Q: The target is an ABM domain-containing protein: MSVRVTLNCQVKPDQFQTLLPFLEDNLPNVRGFKGNMQVKVLFDEKNNEMFLDEEWLTLESHQAYLNFIEQNGILEELGSFLLAPPTIKYFDKVEI

The starting binder is a nanobody, numbered sequentially rather than by an antibody scheme: QVQLVESGGRLVQTGGSLRLSCAASGDTDSIYLVGWFRQAPGKEREFVAAITWKGGTRYYADSVAGRFTISRDNAKNTVALQMNSLKPEDTAIYYCAADPSLGSGDLYRYWGQGTQVTVSS

Backbone model:
């Protein structure tokens, strides 16, 4: 069964517009990574919050992606736009 | 279960340096993040710095970036906070905290008792 992955990111004040080119450069890499099924970027301007809503074939495939971007420095670069580490959650789908 | 014990807090002069340590024990293989928070009298607790347990990715609050360095000693299951160029506004109780696992939603479930840092003028 696929897994839903959410990342809640508190973006530094006035940094979302400078974060956008970074996202545009890196989203193809996440979408092309083995096991990625979907990634959507949402932004709440009032609260300066970015929400990454993702679907992955397995929990292990997402963990492999996180390890890959941690090792190549992309995760640290993403973190430089944030006030704190992203909140990451895994959800199983409920069939209803 | 994870236990965290902070050490190293003391009185220092403005411009001085101090190194805090956080020793983790128990089920440490499950930890995703370890972070430092601080709380000054009459203020809310605030994020200072964090490091991922396995990969070593570091995060810093804007107020301490460039002055504080977080690090991890894998062999000792410890996380350190090197604090340089200290200011009176850095005076606070510093807490170590651990996120129990990636994707848990229980950010920083485990907390130490705190260690006092006082920066005098």
């Amino acid at each position: 069964m696929s897994v839903r992955v959410t990342l809640n990111c508190q973006v530094k004040p006035d940094q979302f517009q400078t974060l956008l080119p970074f996202l545009e450069d890196n989203l193809p890499n996440v979408r092309g990574f083995k096991g990625n099924m979907q990634v959507k970027v949402l932004f709440d301007e009032k609260n300066n919050e970015m929400f990454l809503d993702e679907e992955w074939l397995t929990l292990e495939s997402h963990q492999a992606y996180l390890n890959f971007i941690e090792q190549n420095g992309i995760l640290e670069e993403l973190g430089s736009f944030l006030l704190a580490p992203p909140t990451i959650k895994y959800f199983d789908k409920v069939e209803i | 279960q994870v236990q965290l014990v902070e050490s190293g807090g003391r009185l220092v002069q403005t411009g001085g340096s101090l190194r805090l340590s956080c020793a983790a024990s128990g089920d440490t293989d499950s930890i995703y993040l370890v972070g430092w928070f601080r709380q000054a009298p009459g203020k809310e607790r605030e994020f200072v710095a964090a490091i991922t347990w396995k990969g070593g990715t570091r995060y810093y609050a804007d107020s301490v970036a460039g002055r504080f360095t977080i690090s991890r000693d894998n062999a000792k299951n410890t996380v350190a906070l090197q604090m340089n160029s200290l200011k009176p506004e850095d005076t606070a109780i510093y807490y170590c905290a651990a996120d129990p696992s990636l994707g848990s939603g229980d950010l920083y479930r485990y907390w130490g008792q705190g260690t006092q840092v006082t920066v005098s003028s």

How does it sit?

A: The structures and binding effects here are all computed, not measured. The binder's CDR2 meets target Glu70, Leu75 and Glu76, while CDR3 reaches the target strand around Ile88. Binder Leu33, Phe47, Ala50 and Tyr59 surround target Pro85.

Q: Binder Tyr59 touches target Gly79, Pro85 and Pro86, and Leu102 touches target Gln63, Leu66, Ile88 and Tyr90. What is the impact of Tyr59Phe with Leu102Phe?

A: Predicted binding strength increases, making this the working design. Phe59 keeps the same partners without the hydroxyl. Phe102 lies against target Leu75, Pro85, Pro86 and Ile88, pairing backbones with Ile88. Its ring probably suits that nonpolar patch, though either change could contribute.

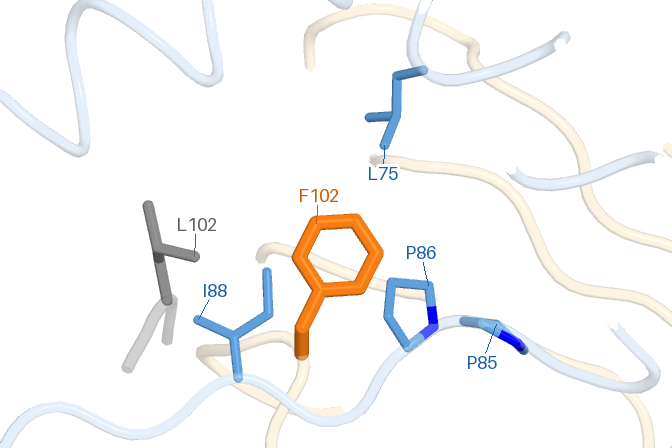
Leu102Phe by target Leu75, Pro85, Pro86 and Ile88, overlaid on the new pose, with the old side chain gray, the new orange and the target blue. Here and below, any dashes link polar atoms that lie close in one sampled model; a bond that most other predictions lack is treated as absent in the text.

Q: Binder Tyr32 grazes target Leu66 and Glu70; Thr57 hydrogen-bonds to target Glu70 and touches Leu75 and Glu76. Do Tyr32Phe and Thr57Leu make a better or worse binder?

A: A much worse one, as modelled, so both are dropped. Leu57 loses target Glu70, plausibly because it has no hydroxyl to offer.

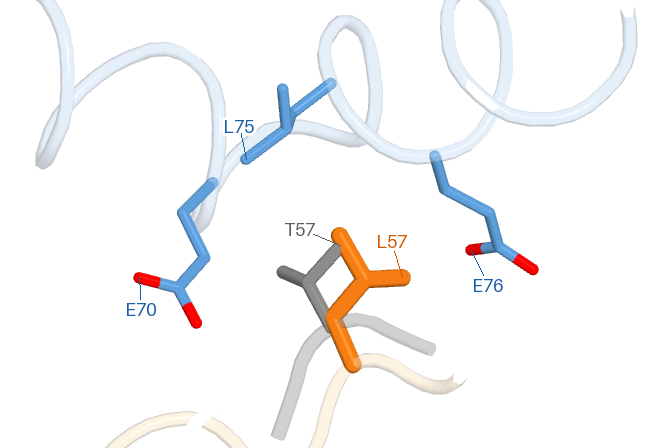
Thr57Leu by target Glu70, Leu75 and Glu76.

Q: Binder Gly55 brushes target Glu70, Ser104 has no lasting contact, and Tyr108 skims target Pro85. What would you expect from Gly55Leu, Ser104Gly and Tyr108Lys?

A: Expect stronger binding; all three join the working design. Leu55 rests on target Glu70, while Gly104 and Lys108 contribute little contact. Binder Tyr32 and Gly103 gain hydrogen bonds to target Gln63 and Thr87 respectively, and Asp106 meets target Lys89, although Phe102 leaves target Pro85. Added packing and a resettled CDR3 may share the credit.

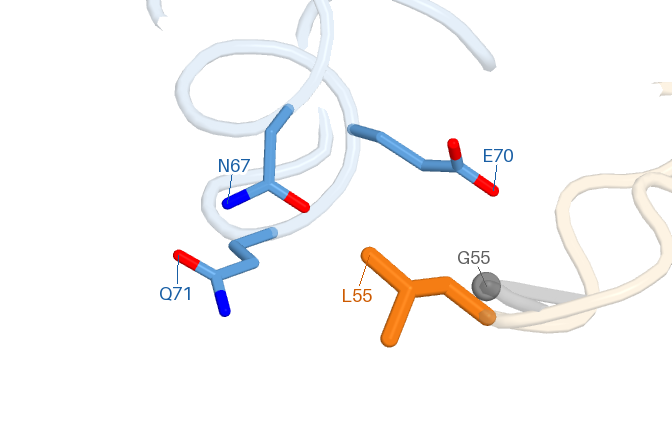
Gly55Leu by target Asn67, Glu70 and Gln71.

Q: Binder Ala50 grazes target Pro85, Phe102 covers the nonpolar patch, and Asp106 holds target Lys89 and Tyr90. Is the effect of Ala50Pro, Phe102Tyr and Asp106Glu positive, negative or null?

A: Strongly negative for predicted affinity, so the working design stands. The pose shifts: Pro50 meets target Pro85, but Tyr102 only skims target Tyr90 and Glu106 disengages. The patch may resist burying a hydroxyl.

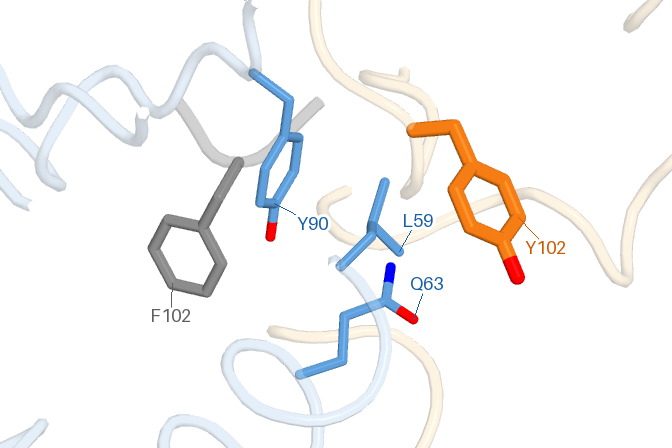
Phe102Tyr, overlaid on the new pose, by target Leu59, Gln63 and Tyr90.

Q: Binder Thr57 bonds to target Glu70, Phe59 covers target Leu75, Gly79, Pro85 and Pro86, and Asp106 bonds to target Tyr90's backbone. Characterise Thr57Ser, Phe59Tyr and Asp106Ser.

A: Very unfavourable in the prediction, and not kept. No reliable pose emerges, so contacts cannot explain it.

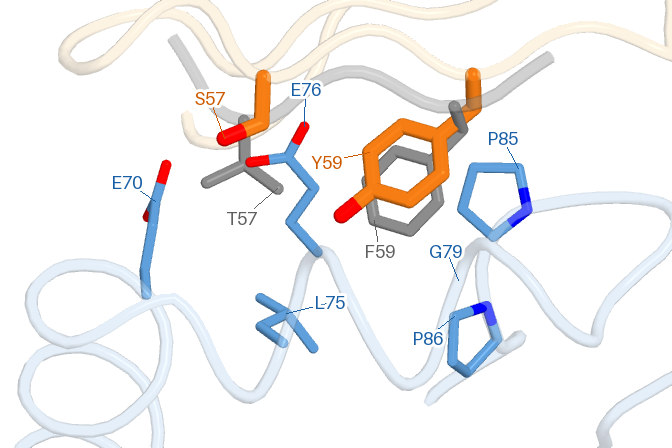
Phe59Tyr and Thr57Ser by target Glu70, Leu75 and Pro85.

Q: Binder Leu33 touches target Pro85, Leu55 touches target Glu70, and Gly103's backbone bonds to target Thr87. Is binding lower or higher after Leu33Phe, Leu55Asp and Gly103Ile?

A: Predicted binding is far lower, and the step is discarded. The binder shifts, with Ile103 against target Leu59 and Tyr90. Asp55 puts a negative charge beside target Glu70, probably repelling it.

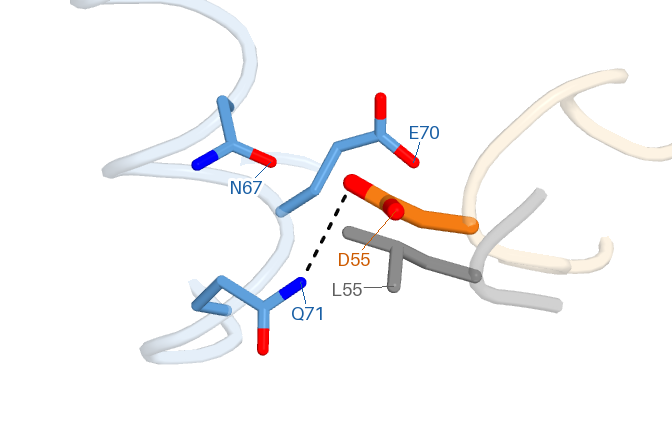
Leu55Asp by target Asn67, Glu70 and Gln71.

Q: Binder Thr52 hydrogen-bonds to target Glu70, Phe59 covers the target prolines, and Gly103 holds target Thr87. What do Thr52Val, Phe59Tyr and Gly103Ser do?

A: Computed binding strength falls sharply, so none stays. The placement is uncertain, though valine necessarily forfeits threonine's side-chain hydrogen bond.

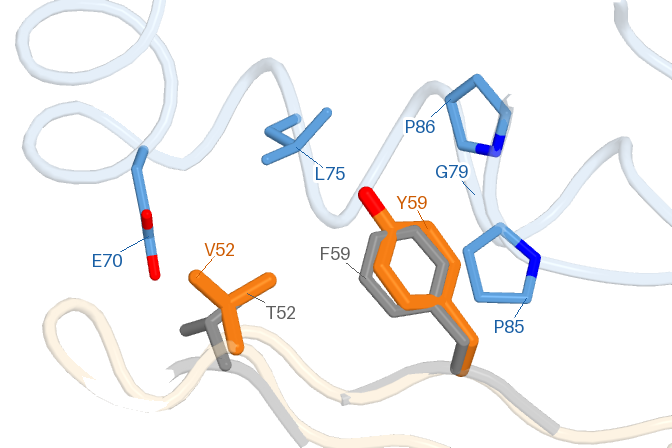
Phe59Tyr and Thr52Val, overlaid on the earlier pose, by target Glu70 and Pro85.

Q: Binder Phe59 sits on the target prolines, Gly105 skims target Thr87 through Lys89, and Asp106 grips that strand. Is it better or worse with Phe59Leu, Gly105Asp and Asp106Glu?

A: Much worse by prediction; the working design holds. In a shifted pose, binder Leu59 retains only target Pro85, and neither new acid finds a steady partner. Leucine seems too small to replace the ring.

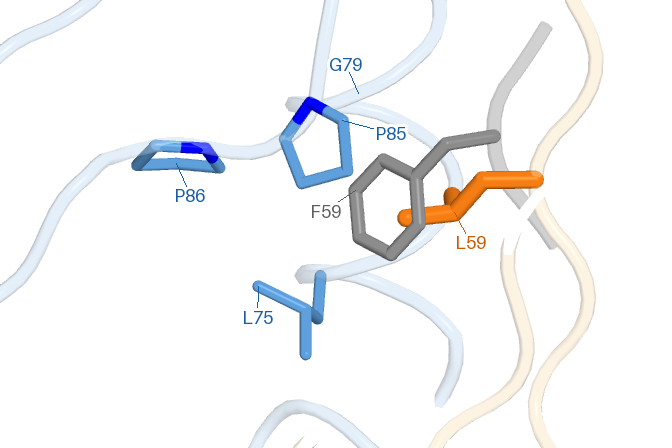
Phe59Leu by target Leu75, Gly79, Pro85 and Pro86.

Q: Binder Tyr32 bonds to target Gln63, and Thr57 to target Glu70. What should I expect from Tyr32Trp and Thr57Arg?

A: Expect far weaker binding, so neither is kept. Trp32 finds nonpolar contacts and Arg57 forms a salt bridge with target Glu76, but the binder moves: Phe59 loses target Pro86 and Phe102 loses target Leu75. The bulkier residues apparently disrupt more than they add.

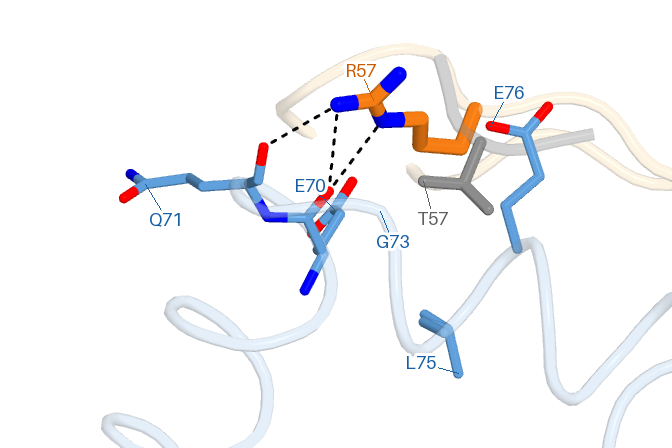
Thr57Arg by target Glu70, Gln71 and Glu76.

Q: Binder Arg58 only brushes target Glu76, while Tyr32 has its bond to target Gln63. Are Tyr32Phe and Arg58Gln positive, negative or null together?

A: Strongly negative for modelled affinity, and set aside. Neither new residue holds a contact, and packing on target Leu75 and Pro86 thins. The tyrosine hydroxyl may help position the binder.

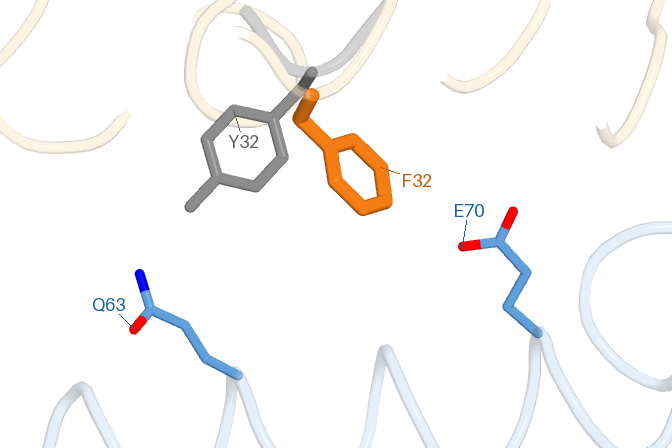
Tyr32Phe by target Gln63 and Glu70.

Q: Binder Leu33 meets target Pro85, Leu55 meets target Glu70, and Arg58 grazes target Glu76. How would you characterise Leu33Phe, Leu55His and Arg58Glu?

A: Unfavourable: predicted binding suffers greatly, and the step is dropped. His55 bonds to target Asn67 and Phe33 reaches target Pro86, but the pose shifts and binder Phe59 loses that proline. The earlier Phe33 variant did likewise, suggesting crowding.

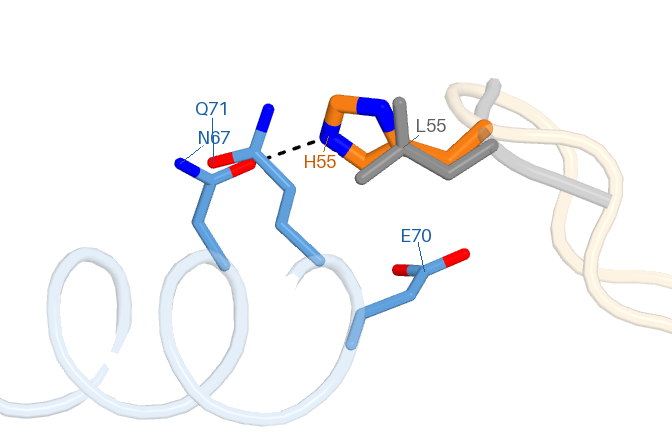
Leu55His by target Asn67, Glu70 and Gln71.

Q: Binder Thr52 bonds to target Glu70, and Gly103 to target Thr87. Is binding lower or higher after Thr52Lys and Gly103Gln?

A: Much lower, as computed, so neither stays. There is no dependable pose to interpret, but these sites may lack room for long side chains.

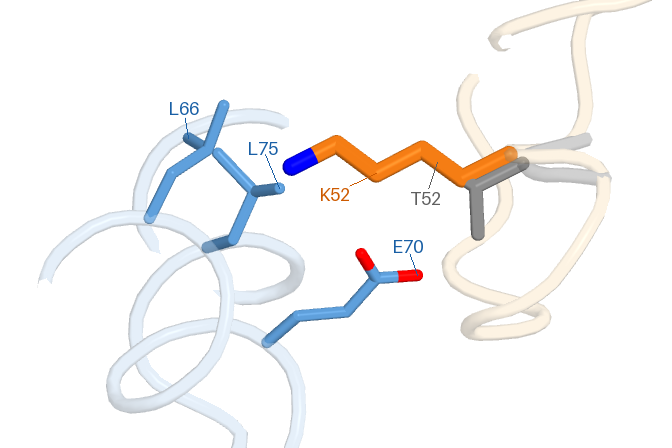
Thr52Lys, overlaid on the earlier pose, by target Leu66, Glu70 and Leu75.

Q: Binder Leu55 rests on target Glu70, which Gly56 grazes, and Phe59 spans the target prolines. Identify the impact of Leu55Ile, Gly56Val and Phe59Met.

A: Predicted binding strength drops steeply, leaving the working design unchanged. Met59 keeps only target Pro85, and binder Thr57 loses its bond to target Glu70. A flexible chain probably covers less than the flat ring.

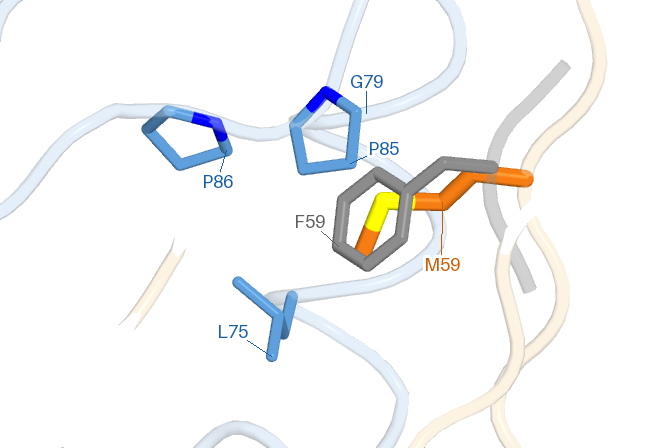
Phe59Met by target Leu75, Gly79, Pro85 and Pro86.

Q: Binder Thr52 and Leu55 both contact target Glu70. Do Thr52Lys and Leu55Tyr make a better or worse binder?

A: A far worse one in the prediction, also discarded. Its placement is unresolved, but offering lysine to the target's glutamate again seems insufficient.

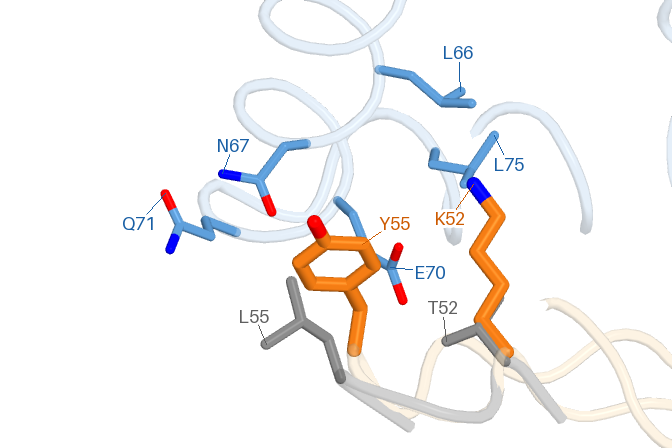
Leu55Tyr and Thr52Lys, overlaid on the earlier pose, by target Asn67, Glu70 and Gln71.

Q: Binder Leu55 and Thr57 touch target Glu70, with Phe59 on the target prolines. What would Leu55Ser, Thr57Glu and Phe59Tyr bring?

A: Expect much weaker binding; none carries forward. Without a trustworthy pose, repulsion between binder Glu57 and target Glu70 and Glu76 is only a guess.

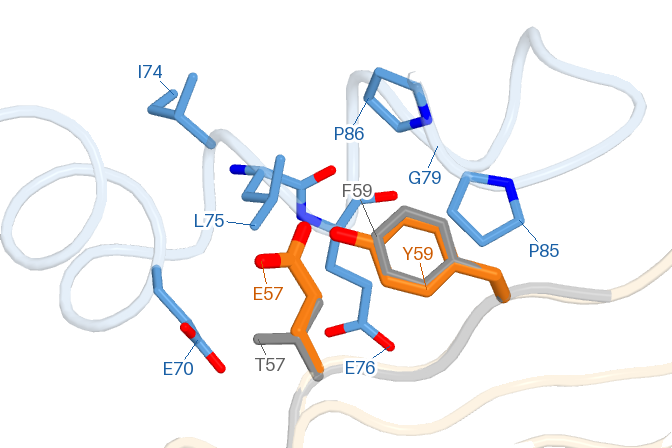
Phe59Tyr and Thr57Glu, overlaid on the earlier pose, by target Glu70, Glu76 and Pro85.

Q: Binder Tyr32, Thr57 and Asp106 hydrogen-bond to target Gln63, Glu70 and Tyr90 respectively. Is the effect of Tyr32Asp, Thr57Val and Asp106Met positive, negative or null?

A: Heavily negative for computed affinity, so they are dropped. Those bonds vanish, and Val57 touches only target Glu76. A new backbone bond from binder Leu55 to target Glu70 apparently cannot compensate.

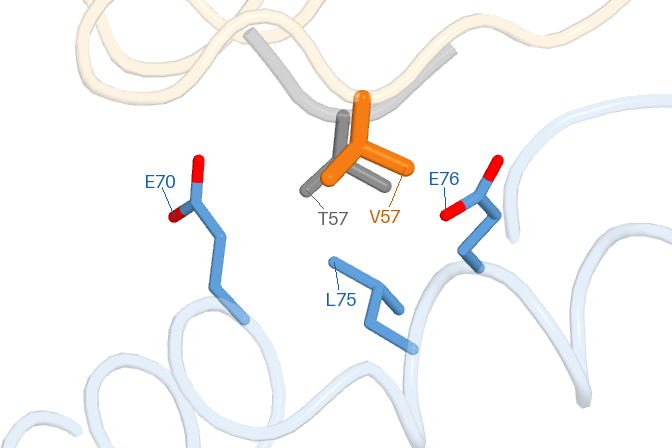
Thr57Val by target Glu70, Leu75 and Glu76.

Q: Binder Tyr32 holds target Gln63, Arg58 skims target Glu76, and Phe59 covers the target prolines. Characterise Tyr32Asp, Arg58Lys and Phe59Gly.

A: Very unfavourable for predicted binding, and not adopted. No clear pose results, though removing the ring at binder position 59 plausibly costs much packing.

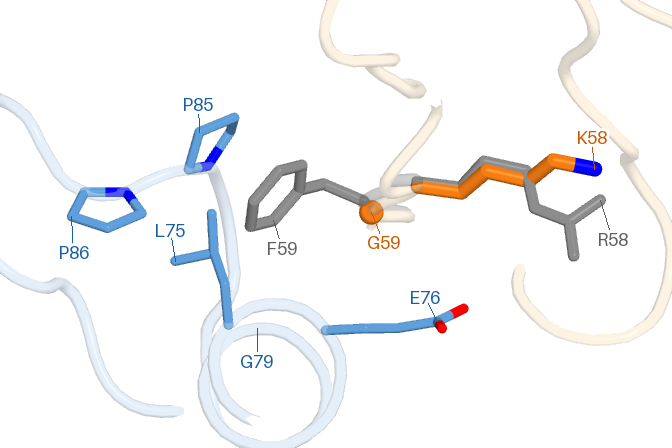
Phe59Gly and Arg58Lys, overlaid on the earlier pose, by target Glu76, Pro85 and Pro86.

Q: Which design comes out best?

A: The one carrying Tyr59Phe, Leu102Phe, Gly55Leu, Ser104Gly and Tyr108Lys, with a confidently modelled interface and far better predicted binding than the start: QVQLVESGGRLVQTGGSLRLSCAASGDTDSIYLVGWFRQAPGKEREFVAAITWKLGTRFYADSVAGRFTISRDNAKNTVALQMNSLKPEDTAIYYCAADPSFGGGDLKRYWGQGTQVTVSS

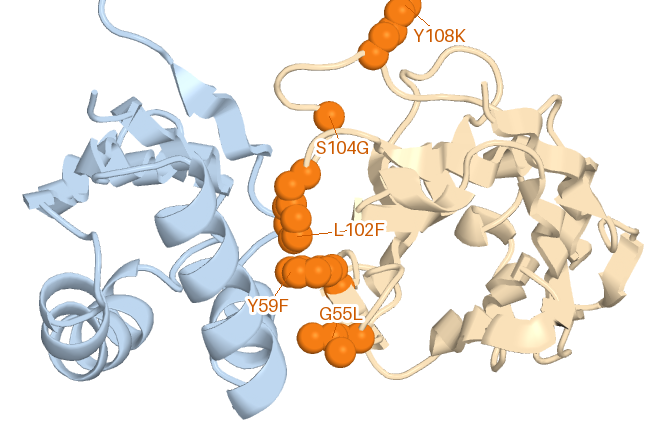
The final complex, target pale blue and binder pale orange, with changed side chains as orange spheres.

Q: What does this target want from a binder?

A: The predictions favor phenylalanines at binder positions 59 and 102, together covering target Leu75, Pro85, Pro86 and Ile88, supported by binder Leu33 and Phe47. Around target Glu70, they favor the small hydrogen-bonding threonines at binder 52 and 57, plus leucine at 55. Binder Tyr32, Gly103 and Asp106 add hydrogen bonds, and Asp62 pairs with target Lys12.

They disfavor binder acids near target Glu70, extra bulk at binder 33, 52, 57 or 103, and losing the ring at 59 or the hydroxyls at 32, 52 and 57. Because every step combined changes, each single-position preference remains an inference.